Researcher: The target is the PpiC domain of the foldase PrsA from Clostridium botulinum: PNTMNVSHILVKTEDEAKKVKKRLDAKEDFAKVAKEVSQDGSKDKGGLLGDISYSDSNLDPTFLKAAIALKEGAISNPVHTQFGYHIIKINS

The starting antibody Fv, with its heavy chain (HC) and light chain (LC) each numbered sequentially, is: VH: QITLKESGPTLVKPTQTLTLTCTVSGFSLTSAGVNWIRQPPGKALEWLGVIYYGDYKKYNAAFMSRLTITKDNSKNQVVLTMNNMDPVDTATYYCARIPLSVIPRELDYWGQGTLVTVSS VL: DIQMTQSPSSLSASVGDRVTITCKASQDISDNLAWYQQKPGKAPKLLIYDASTRFTGVPDRFSGSGYGTDFTFTISSLQPEDIATYFCQQYDTYPFTFGQGTKLEIK

Predicted starting complex, target first:
């Protein structure tokens, strides 16, 4: 398939993103953490963005590159974009 | 209560420049983007472009040579400028809010629209 | 550009009827599809986004479904206040594009 199913959590600072990563590495539920802390519009869906094309030209290129580099089930380190700091998860 | 309201001239002569202002209330332009959309009489809606936080913009390629979208966050205003108007540009023009996200989202709140007629 | 083809163009139904409108995308848009209601002389209102999620305050009689290219919007029991034009919109790829609309009338 030419798509990946992606979730993310957006926070303002790198320190906040590192705390989110630690919580997720400790196996807290991703959707719950997203609903608590994310500033993105996907917050109410537990951070779910849905299916994203590997060649999506409408997406922030730094975000896309980081998402493409992840394996299924993996959660990224903090990724910095003009929106703030993201923690990205590849669902499938 | 989230609102958007379009204002500007209702009649423009061919070749003139249209300037429309979208005034927003109930949210900050740093927390959401604003789109411009138009609907020619009897035809489908046409998306013109969007401006987001951080001056990030996207324009419809069909219009981008004569289209500019700008904003003033402190005035809660987004401005559409469209050069070289033609009678085929006669339409109702809307501004609409888009939730801030790394991917494109739905247009959740719309202004009432303003009819712009382009004729001699 | 992604073309959105809506069917039917107009529809007449009785109060209480189930109403179904379809929208077909010219390419895969995943679930990046919204449905809007526009009453004459009024601003469009968002009803459904992400193909099946009701926007806040939208009555339960409105629903949506679909994924990929084929999408359906349903009013389960038509009410008099539902007289409007309904249109779909994709937001998968810029430029955003809209269906031509379905004018719904009560007979």
């Amino acid at each position: 398939p030419n798509t990946m199913n992606v979730s993310h959590i957006l926070v303002k600072t790198e320190d906040e993103a590192k705390k989110v990563k630690k919580r997720l590495d400790a196996k807290e539920d991703f959707a719950k953490v997203a609903k608590e802390v994310s500033q993105d519009g996907s917050k109410d869906k537990g951070g779910l963005l849905g299916d994203i094309s590997y060649s999506d030209s409408n997406l922030d290129p730094t975000f896309l590159k980081a998402a493409i580099a992840l394996k299924e089930g993996a959660i990224s380190n903090p990724v910095h974009t003009q929106f703030g700091y993201h923690i990205i998860k590849i669902n499938s | 209560q989230i609102t958007l309201k379009e204002s500007g001239p209702t009649l423009v002569k061919p070749t003139q420049t249209l300037t429309l202002t979208c005034t927003v209330s109930g949210f900050s332009l740093t927390s959401a983007g604003v789109n411009w959309i138009r609907q020619p009489p009897g035809k489908a809606l046409e998306w013109l472009g969007v401006i987001y936080y951080g001056d990030y913009k996207k324009y419809n390629a069909a219009f981008m040579s004569r289209l500019t979208i700008t904003k003033d966050n402190s005035k809660n205003q987004v401005v559409l400028t469209m050069n070289n108007m033609d009678p085929v540009d006669t339409a109702t023009y809307y501004c609409a809010r888009i939730p801030l996200s790394v991917i494109p989202r739905e247009l959740d709140y719309w202004g009432q629209g303003t009819l712009v007629t382009v004729s001699s | 550009d992604i073309q959105m083809t809506q069917s039917p163009s107009s529809l007449s139904a009785s109060v209480g009827d189930r109403v179904t409108i379809t929208c077909k995308a010219s390419q895969d848009i995943s679930d990046n599809l919204a449905w809007y209601q526009q009453k004459p002389g009024k601003a469009p209102k968002l009803l459904i986004y992400d193909a099946s999620t009701r926007f806040t305050g939208v009555p339960d009689r409105f629903s949506g479904s679909g994924y990929g290219t084929d999408f359906t919007f349903t009013i389960s029991s038509l009410q008099p206040e539902d007289i409007a034009t309904y249109f779909c919109q994709q937001y998968d790829t810029y430029p955003f594009t809209f269906g031509q609309g379905t004018k719904l009338e009560i007979k």

Modeller: Every structure and binding outcome here comes from prediction, not measurement.

Researcher: What happens with HC G54Y/V102F/I103F and LC T93S, spread over CDR-H2, CDR-H3 and CDR-L3?

Modeller: The starting design, our reference, has no reliable placement on the target, so its residues have no assignable contacts. Predicted binding stays just as poor in the mutant. Adding three aromatic rings does not settle the pose.

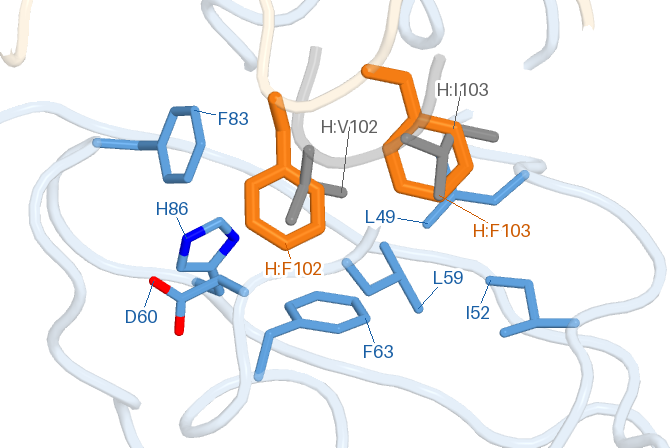
HC V102F/I103F is shown with target Leu49, Phe63 and Phe83, with old side chains gray, new ones orange and target residues blue. The close-ups each come from a single predicted structure, whose polar contacts are dashed; the discussion ignores those that don't recur across predictions.

Researcher: And HC P99S/L100P, which shifts a proline one step along CDR-H3?

Modeller: The calculation favors it no more than the reference. Moving a proline changes where the backbone is constrained, but no dependable interface appears.

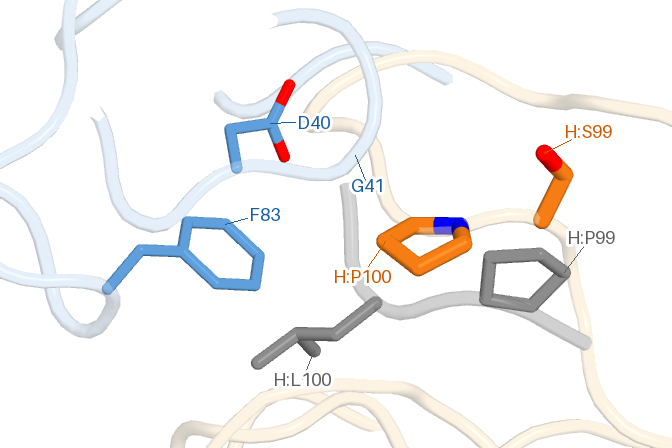
HC P99S/L100P appears with target Asp40, Gly41 and Phe83.

Researcher: What about changing both CDR3 loops with HC L100Y/S101R and LC D92S/Y94T?

Modeller: Predicted affinity remains equally low. The loops become more positive and trade one tyrosine for another, yet their placement is still uncertain.

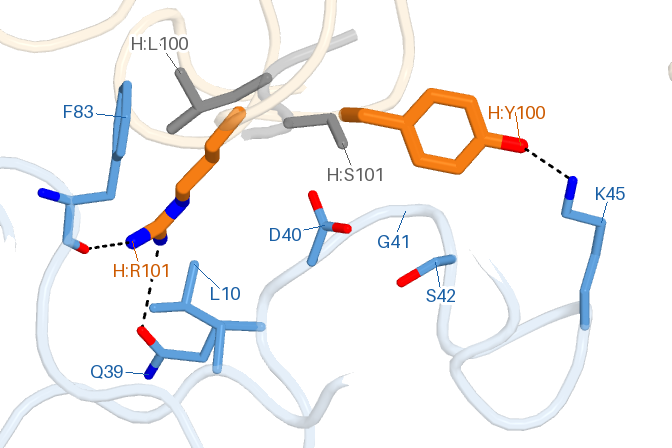
HC L100Y/S101R is drawn with target Gln39, Asp40 and Phe83.

Researcher: How does HC S101N/V102T fare with LC S30K in CDR-L1?

Modeller: It is predicted to bind as poorly as the reference. A more polar CDR-H3 tip and an extra lysine leave the complex unresolved.

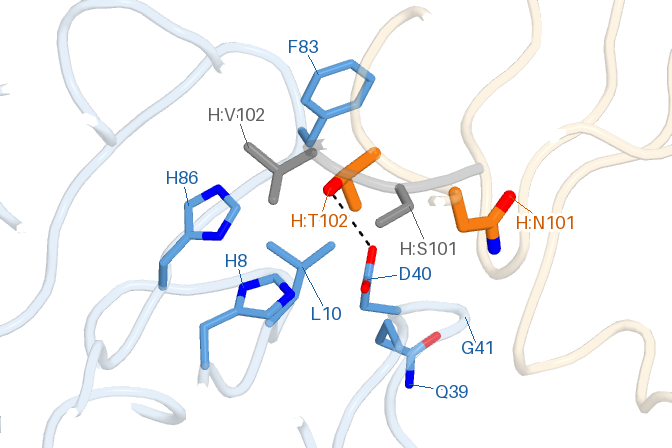
HC S101N/V102T appears with target His8, Asp40 and His86.

Researcher: HC K58L/L100H removes a charge from CDR-H2 and puts a polar ring in CDR-H3. What follows?

Modeller: Predicted affinity is unchanged, and there is no trustworthy geometry to interpret.

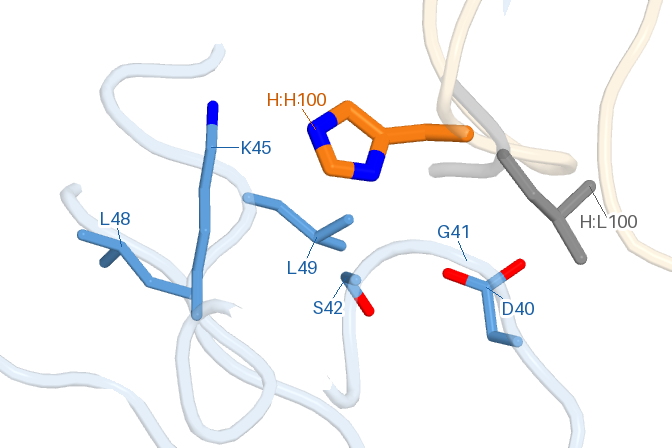
HC L100H is shown with target Asp40, Gly41 and Lys45, with the old binder overlaid on the new pose.

Researcher: And HC Y53N/S101K/V102W/P104L, in the same two loops?

Modeller: This is neither favored nor disfavored by the calculation. With less bulk in CDR-H2 and more in CDR-H3, the antibody still finds no definite site.

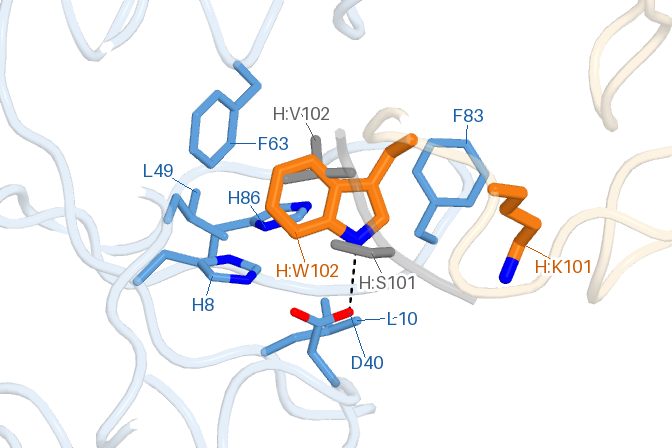
HC S101K/V102W is drawn with target Asp40, Phe63 and Phe83.

Researcher: What of HC V102L/I103F with LC S30K/Y49W, which includes a framework position, LC 49?

Modeller: Predicted binding is as weak as before. These larger hydrophobic side chains and the added charge yield no credible pose, so the starting design remains the reference.

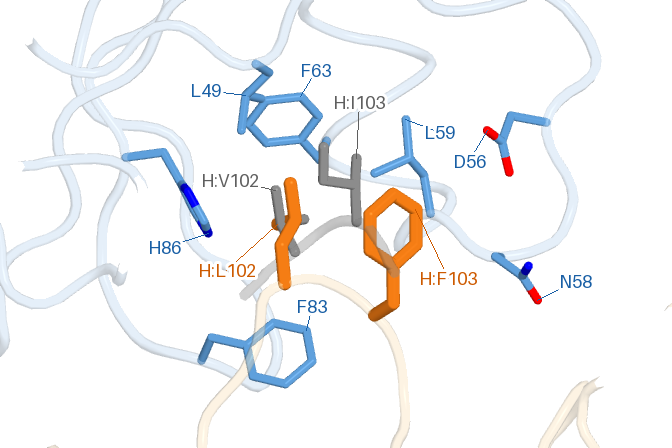
HC V102L/I103F appears with target Leu49, Phe63 and Phe83.

Researcher: What does HC K58R do together with LC D31W/D92K, in CDR-L1 and CDR-L3?

Modeller: The old lysine and aspartates have no contacts that can be trusted. Predicted affinity increases greatly, and this mutant becomes the reference. In a now well-defined pose, LC Trp31 lies against target Lys45, Leu48 and Gly50. LC Lys92 hydrogen-bonds to the backbone of target Asp51, and HC Arg58 to that of target Ser57.

A broad indole suits the exposed backbone of a glycine and the aliphatic side chains around it. Removing two carboxylates may also ease repulsion near target Asp51. The three substitutions arrive together, so none can take sole credit.

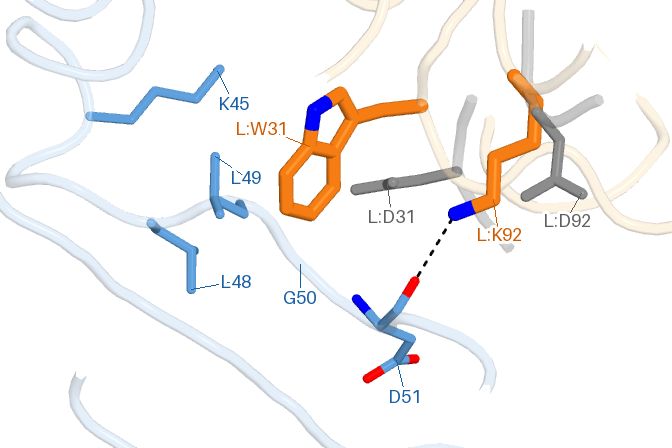
LC D31W/D92K is shown with target Lys45, Leu48, Gly50 and Asp51.

Researcher: From that reference, what about HC R58Y/L100R?

Modeller: HC Arg58 bonds to the target Ser57 backbone, while HC Leu100 rests against target Phe83. The mutant is predicted to bind far worse and is dropped. Its pose is no longer reliable. Placing a charge beside a phenyl ring could be costly, as could losing the backbone bond, but the two effects cannot be separated.

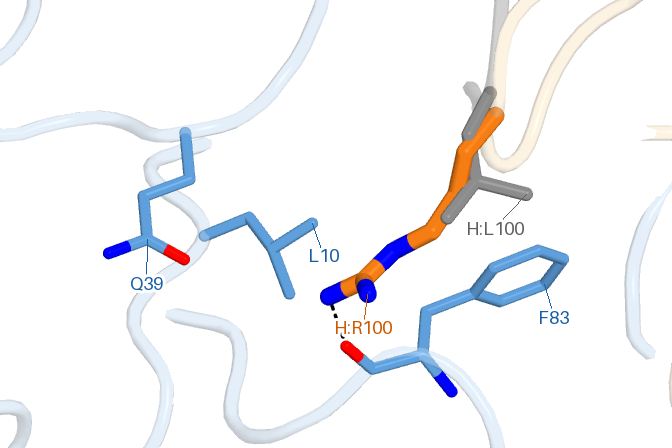
HC L100R is drawn with target Leu10, Gln39 and Phe83.

Researcher: And HC S31N/R58K, which alters CDR-H1 and restores the original CDR-H2 lysine?

Modeller: HC Ser31 has no consistent partner, and HC Arg58 has its bond to target Ser57. The pair is predicted to be harmless but brings no gain, so the reference stands. HC Lys58 makes the same backbone bond, and HC Asn31 only grazes target Lys12. Elsewhere, HC Tyr56 gains contact with target Phe83 and a bond to the target Asn58 backbone, while LC Trp31 loses target Leu48.

Either long, basic donor seems to serve at HC 58. That suggests the earlier gain owes more to LC D31W/D92K than to HC K58R.

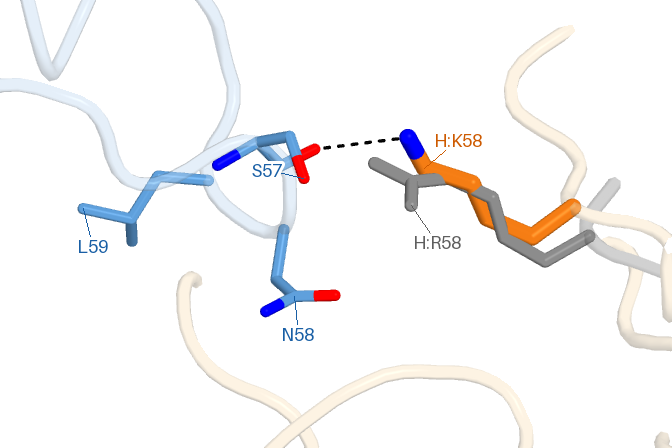
HC R58K appears with target Ser57, Asn58 and Leu59.

Researcher: How does HC Y53P/G54H, in CDR-H2, compare?

Modeller: HC Tyr53 leans on target Gln82, while HC Gly54 makes no lasting contact. Predicted affinity is higher, and both substitutions enter the reference. HC Pro53 has no stable partner, and HC His54 merely brushes target Gln82. Across the interface, target Lys45 gains a hydrogen bond from LC Thr53 and loses its packing with LC Asp50.

The local contacts do not explain the gain. Adding proline and removing glycine may stiffen the loop in a useful shape.

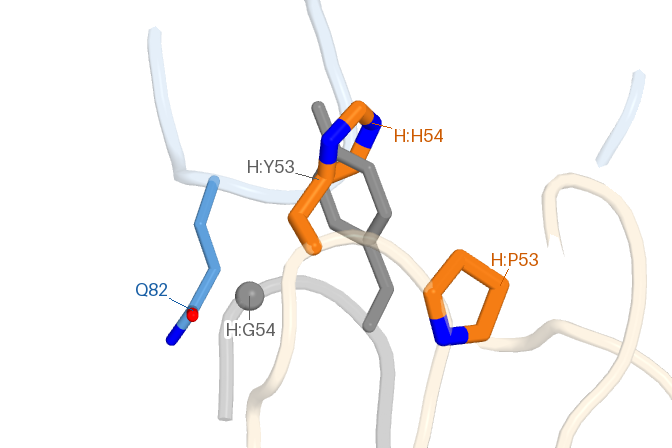
HC Y53P/G54H is shown with target Gln82.

Researcher: What about HC R105L in CDR-H3 with LC T93S in CDR-L3?

Modeller: HC Arg105 does not steadily engage the target, whereas LC Thr93 hydrogen-bonds to target Asn58. Predicted affinity is about the same, and the reference is kept. HC Leu105 settles against target Gly41, but LC Ser93 scarcely reaches target Asn58.

HC Glu106 gains a salt bridge with target Lys45, and the LC Lys92 backbone bonds to target Asn58. Meanwhile, HC Val102 loses contact with target His86, and LC Thr53 loses its bond to target Lys45. The gains and losses plausibly cancel.

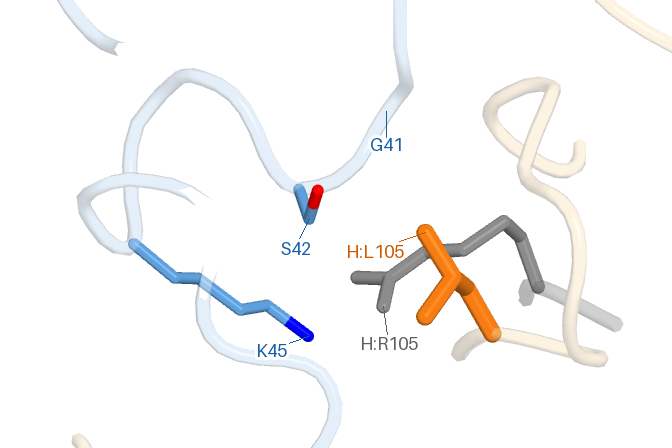
HC R105L is drawn with target Gly41, Ser42 and Lys45.

Researcher: And HC S31D/I98M/R105L with LC T93S?

Modeller: Of the old residues, only LC Thr93 has a steady contact, its bond to target Asn58. This mutant is predicted to bind better and becomes the reference. HC Leu105 again meets target Gly41, and LC Ser93 again only skims target Asn58. New packing appears between HC Tyr52 and target Phe83, HC His54 and target Gln82, and LC Asp50 and target Lys45.

Comparison with the previous mutant points to HC S31D/I98M, at least in this combination. Neither new residue holds a target contact, so they may act indirectly by adjusting the loops.

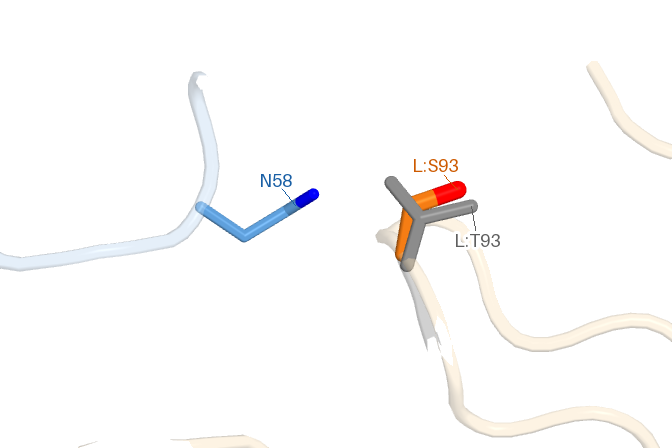
LC T93S appears with target Asn58.

Researcher: What happens with HC Y52L/R58H/S101A/V102Y?

Modeller: HC Tyr52 contacts target Phe83, and HC Arg58 now only lightly touches target Ser57 and Asn58. HC Ser101 hydrogen-bonds to target Asp40. HC Val102 nestles among target His8, Leu49, Phe63, Phe83 and His86, with its backbone also bonded to target Asp40.

The mutant is strongly disfavored by the calculation and is not kept. No clear pose survives. Alanine lacks the hydroxyl that suits a carboxylate, and tyrosine may be too large for the valine's pocket, though the CDR-H2 substitutions could also contribute.

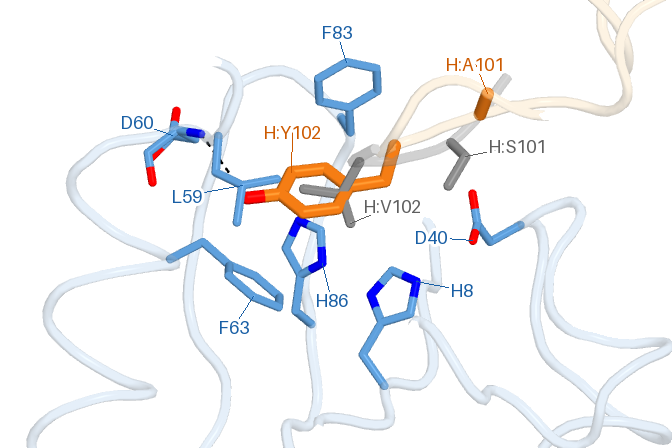
HC S101A/V102Y is shown with target His8, Asp40, Phe63, Phe83 and His86.

Researcher: And HC R58Y/L100N/V102K/P104Y?

Modeller: HC Arg58 and Val102 sit as just described. HC Leu100 lies against target Phe83 and shares a backbone-to-backbone hydrogen bond with target Gly41, while HC Pro104 just reaches target Asn58. Predicted affinity decreases sharply, and the reference stays. The placement becomes too uncertain to assign contacts. An amide and a charge probably suit this aromatic patch less than leucine and valine do, although no single substitution is isolated.

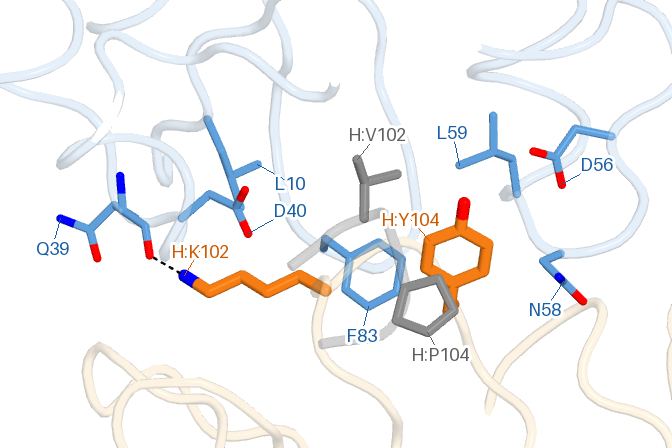
HC V102K/P104Y is drawn with target Asp40, Asn58 and Phe83.

Researcher: Which design comes out best overall?

Modeller: The one carrying HC S31D/Y53P/G54H/K58R/I98M/R105L and LC D31W/D92K/T93S. It has a confidently modelled interface and is predicted to bind far better than the start: VH: QITLKESGPTLVKPTQTLTLTCTVSGFSLTDAGVNWIRQPPGKALEWLGVIYPHDYKRYNAAFMSRLTITKDNSKNQVVLTMNNMDPVDTATYYCARMPLSVIPLELDYWGQGTLVTVSS VL: DIQMTQSPSSLSASVGDRVTITCKASQDISWNLAWYQQKPGKAPKLLIYDASTRFTGVPDRFSGSGYGTDFTFTISSLQPEDIATYFCQQYKSYPFTFGQGTKLEIK

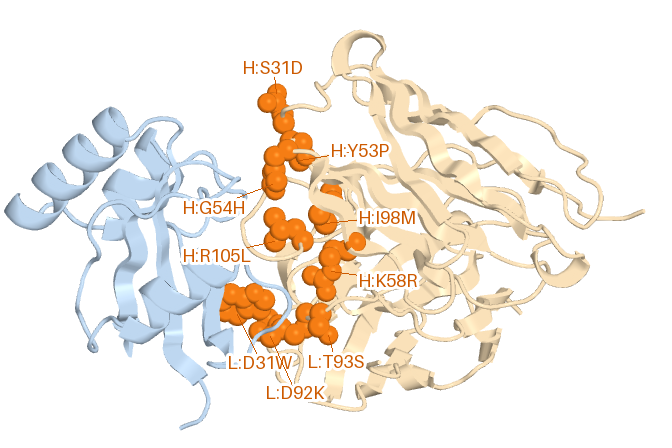
The whole final complex shows the target in pale blue and the binder in pale orange, with side chains that differ from the start as orange spheres.

Researcher: What does this target want from a binder?

Modeller: The predictions favor aliphatic side chains in CDR-H3: a compact HC Val102 in the pocket around target Phe63 and Phe83, with HC Leu100, Ile103 and Leu105 against target Phe83, Leu49 and Gly41, respectively. HC Ser101 and the loop's backbone supply hydrogen bonds to target Asp40 and Gly41. The rings of HC Tyr52 and His54 cover the patch at target Gln82 and Phe83.

In the LC, they favor a broad aromatic at 31 over target Leu48 and Gly50, and a basic donor at 92 for the target Asp51 backbone. LC Asp50 forms a salt bridge with target Lys45, framework LC Tyr67 bonds to target Asp51, and LC Tyr94 holds target Asn58 through packing and a backbone bond. Lysine or arginine appears acceptable at HC 58.

They argue against keeping both aspartates at LC 31 and 92, placing polar or charged residues at HC 100, or placing bulky or charged ones at HC 102. Those cautions all rest on combined substitutions, so the share due to each position remains an inference.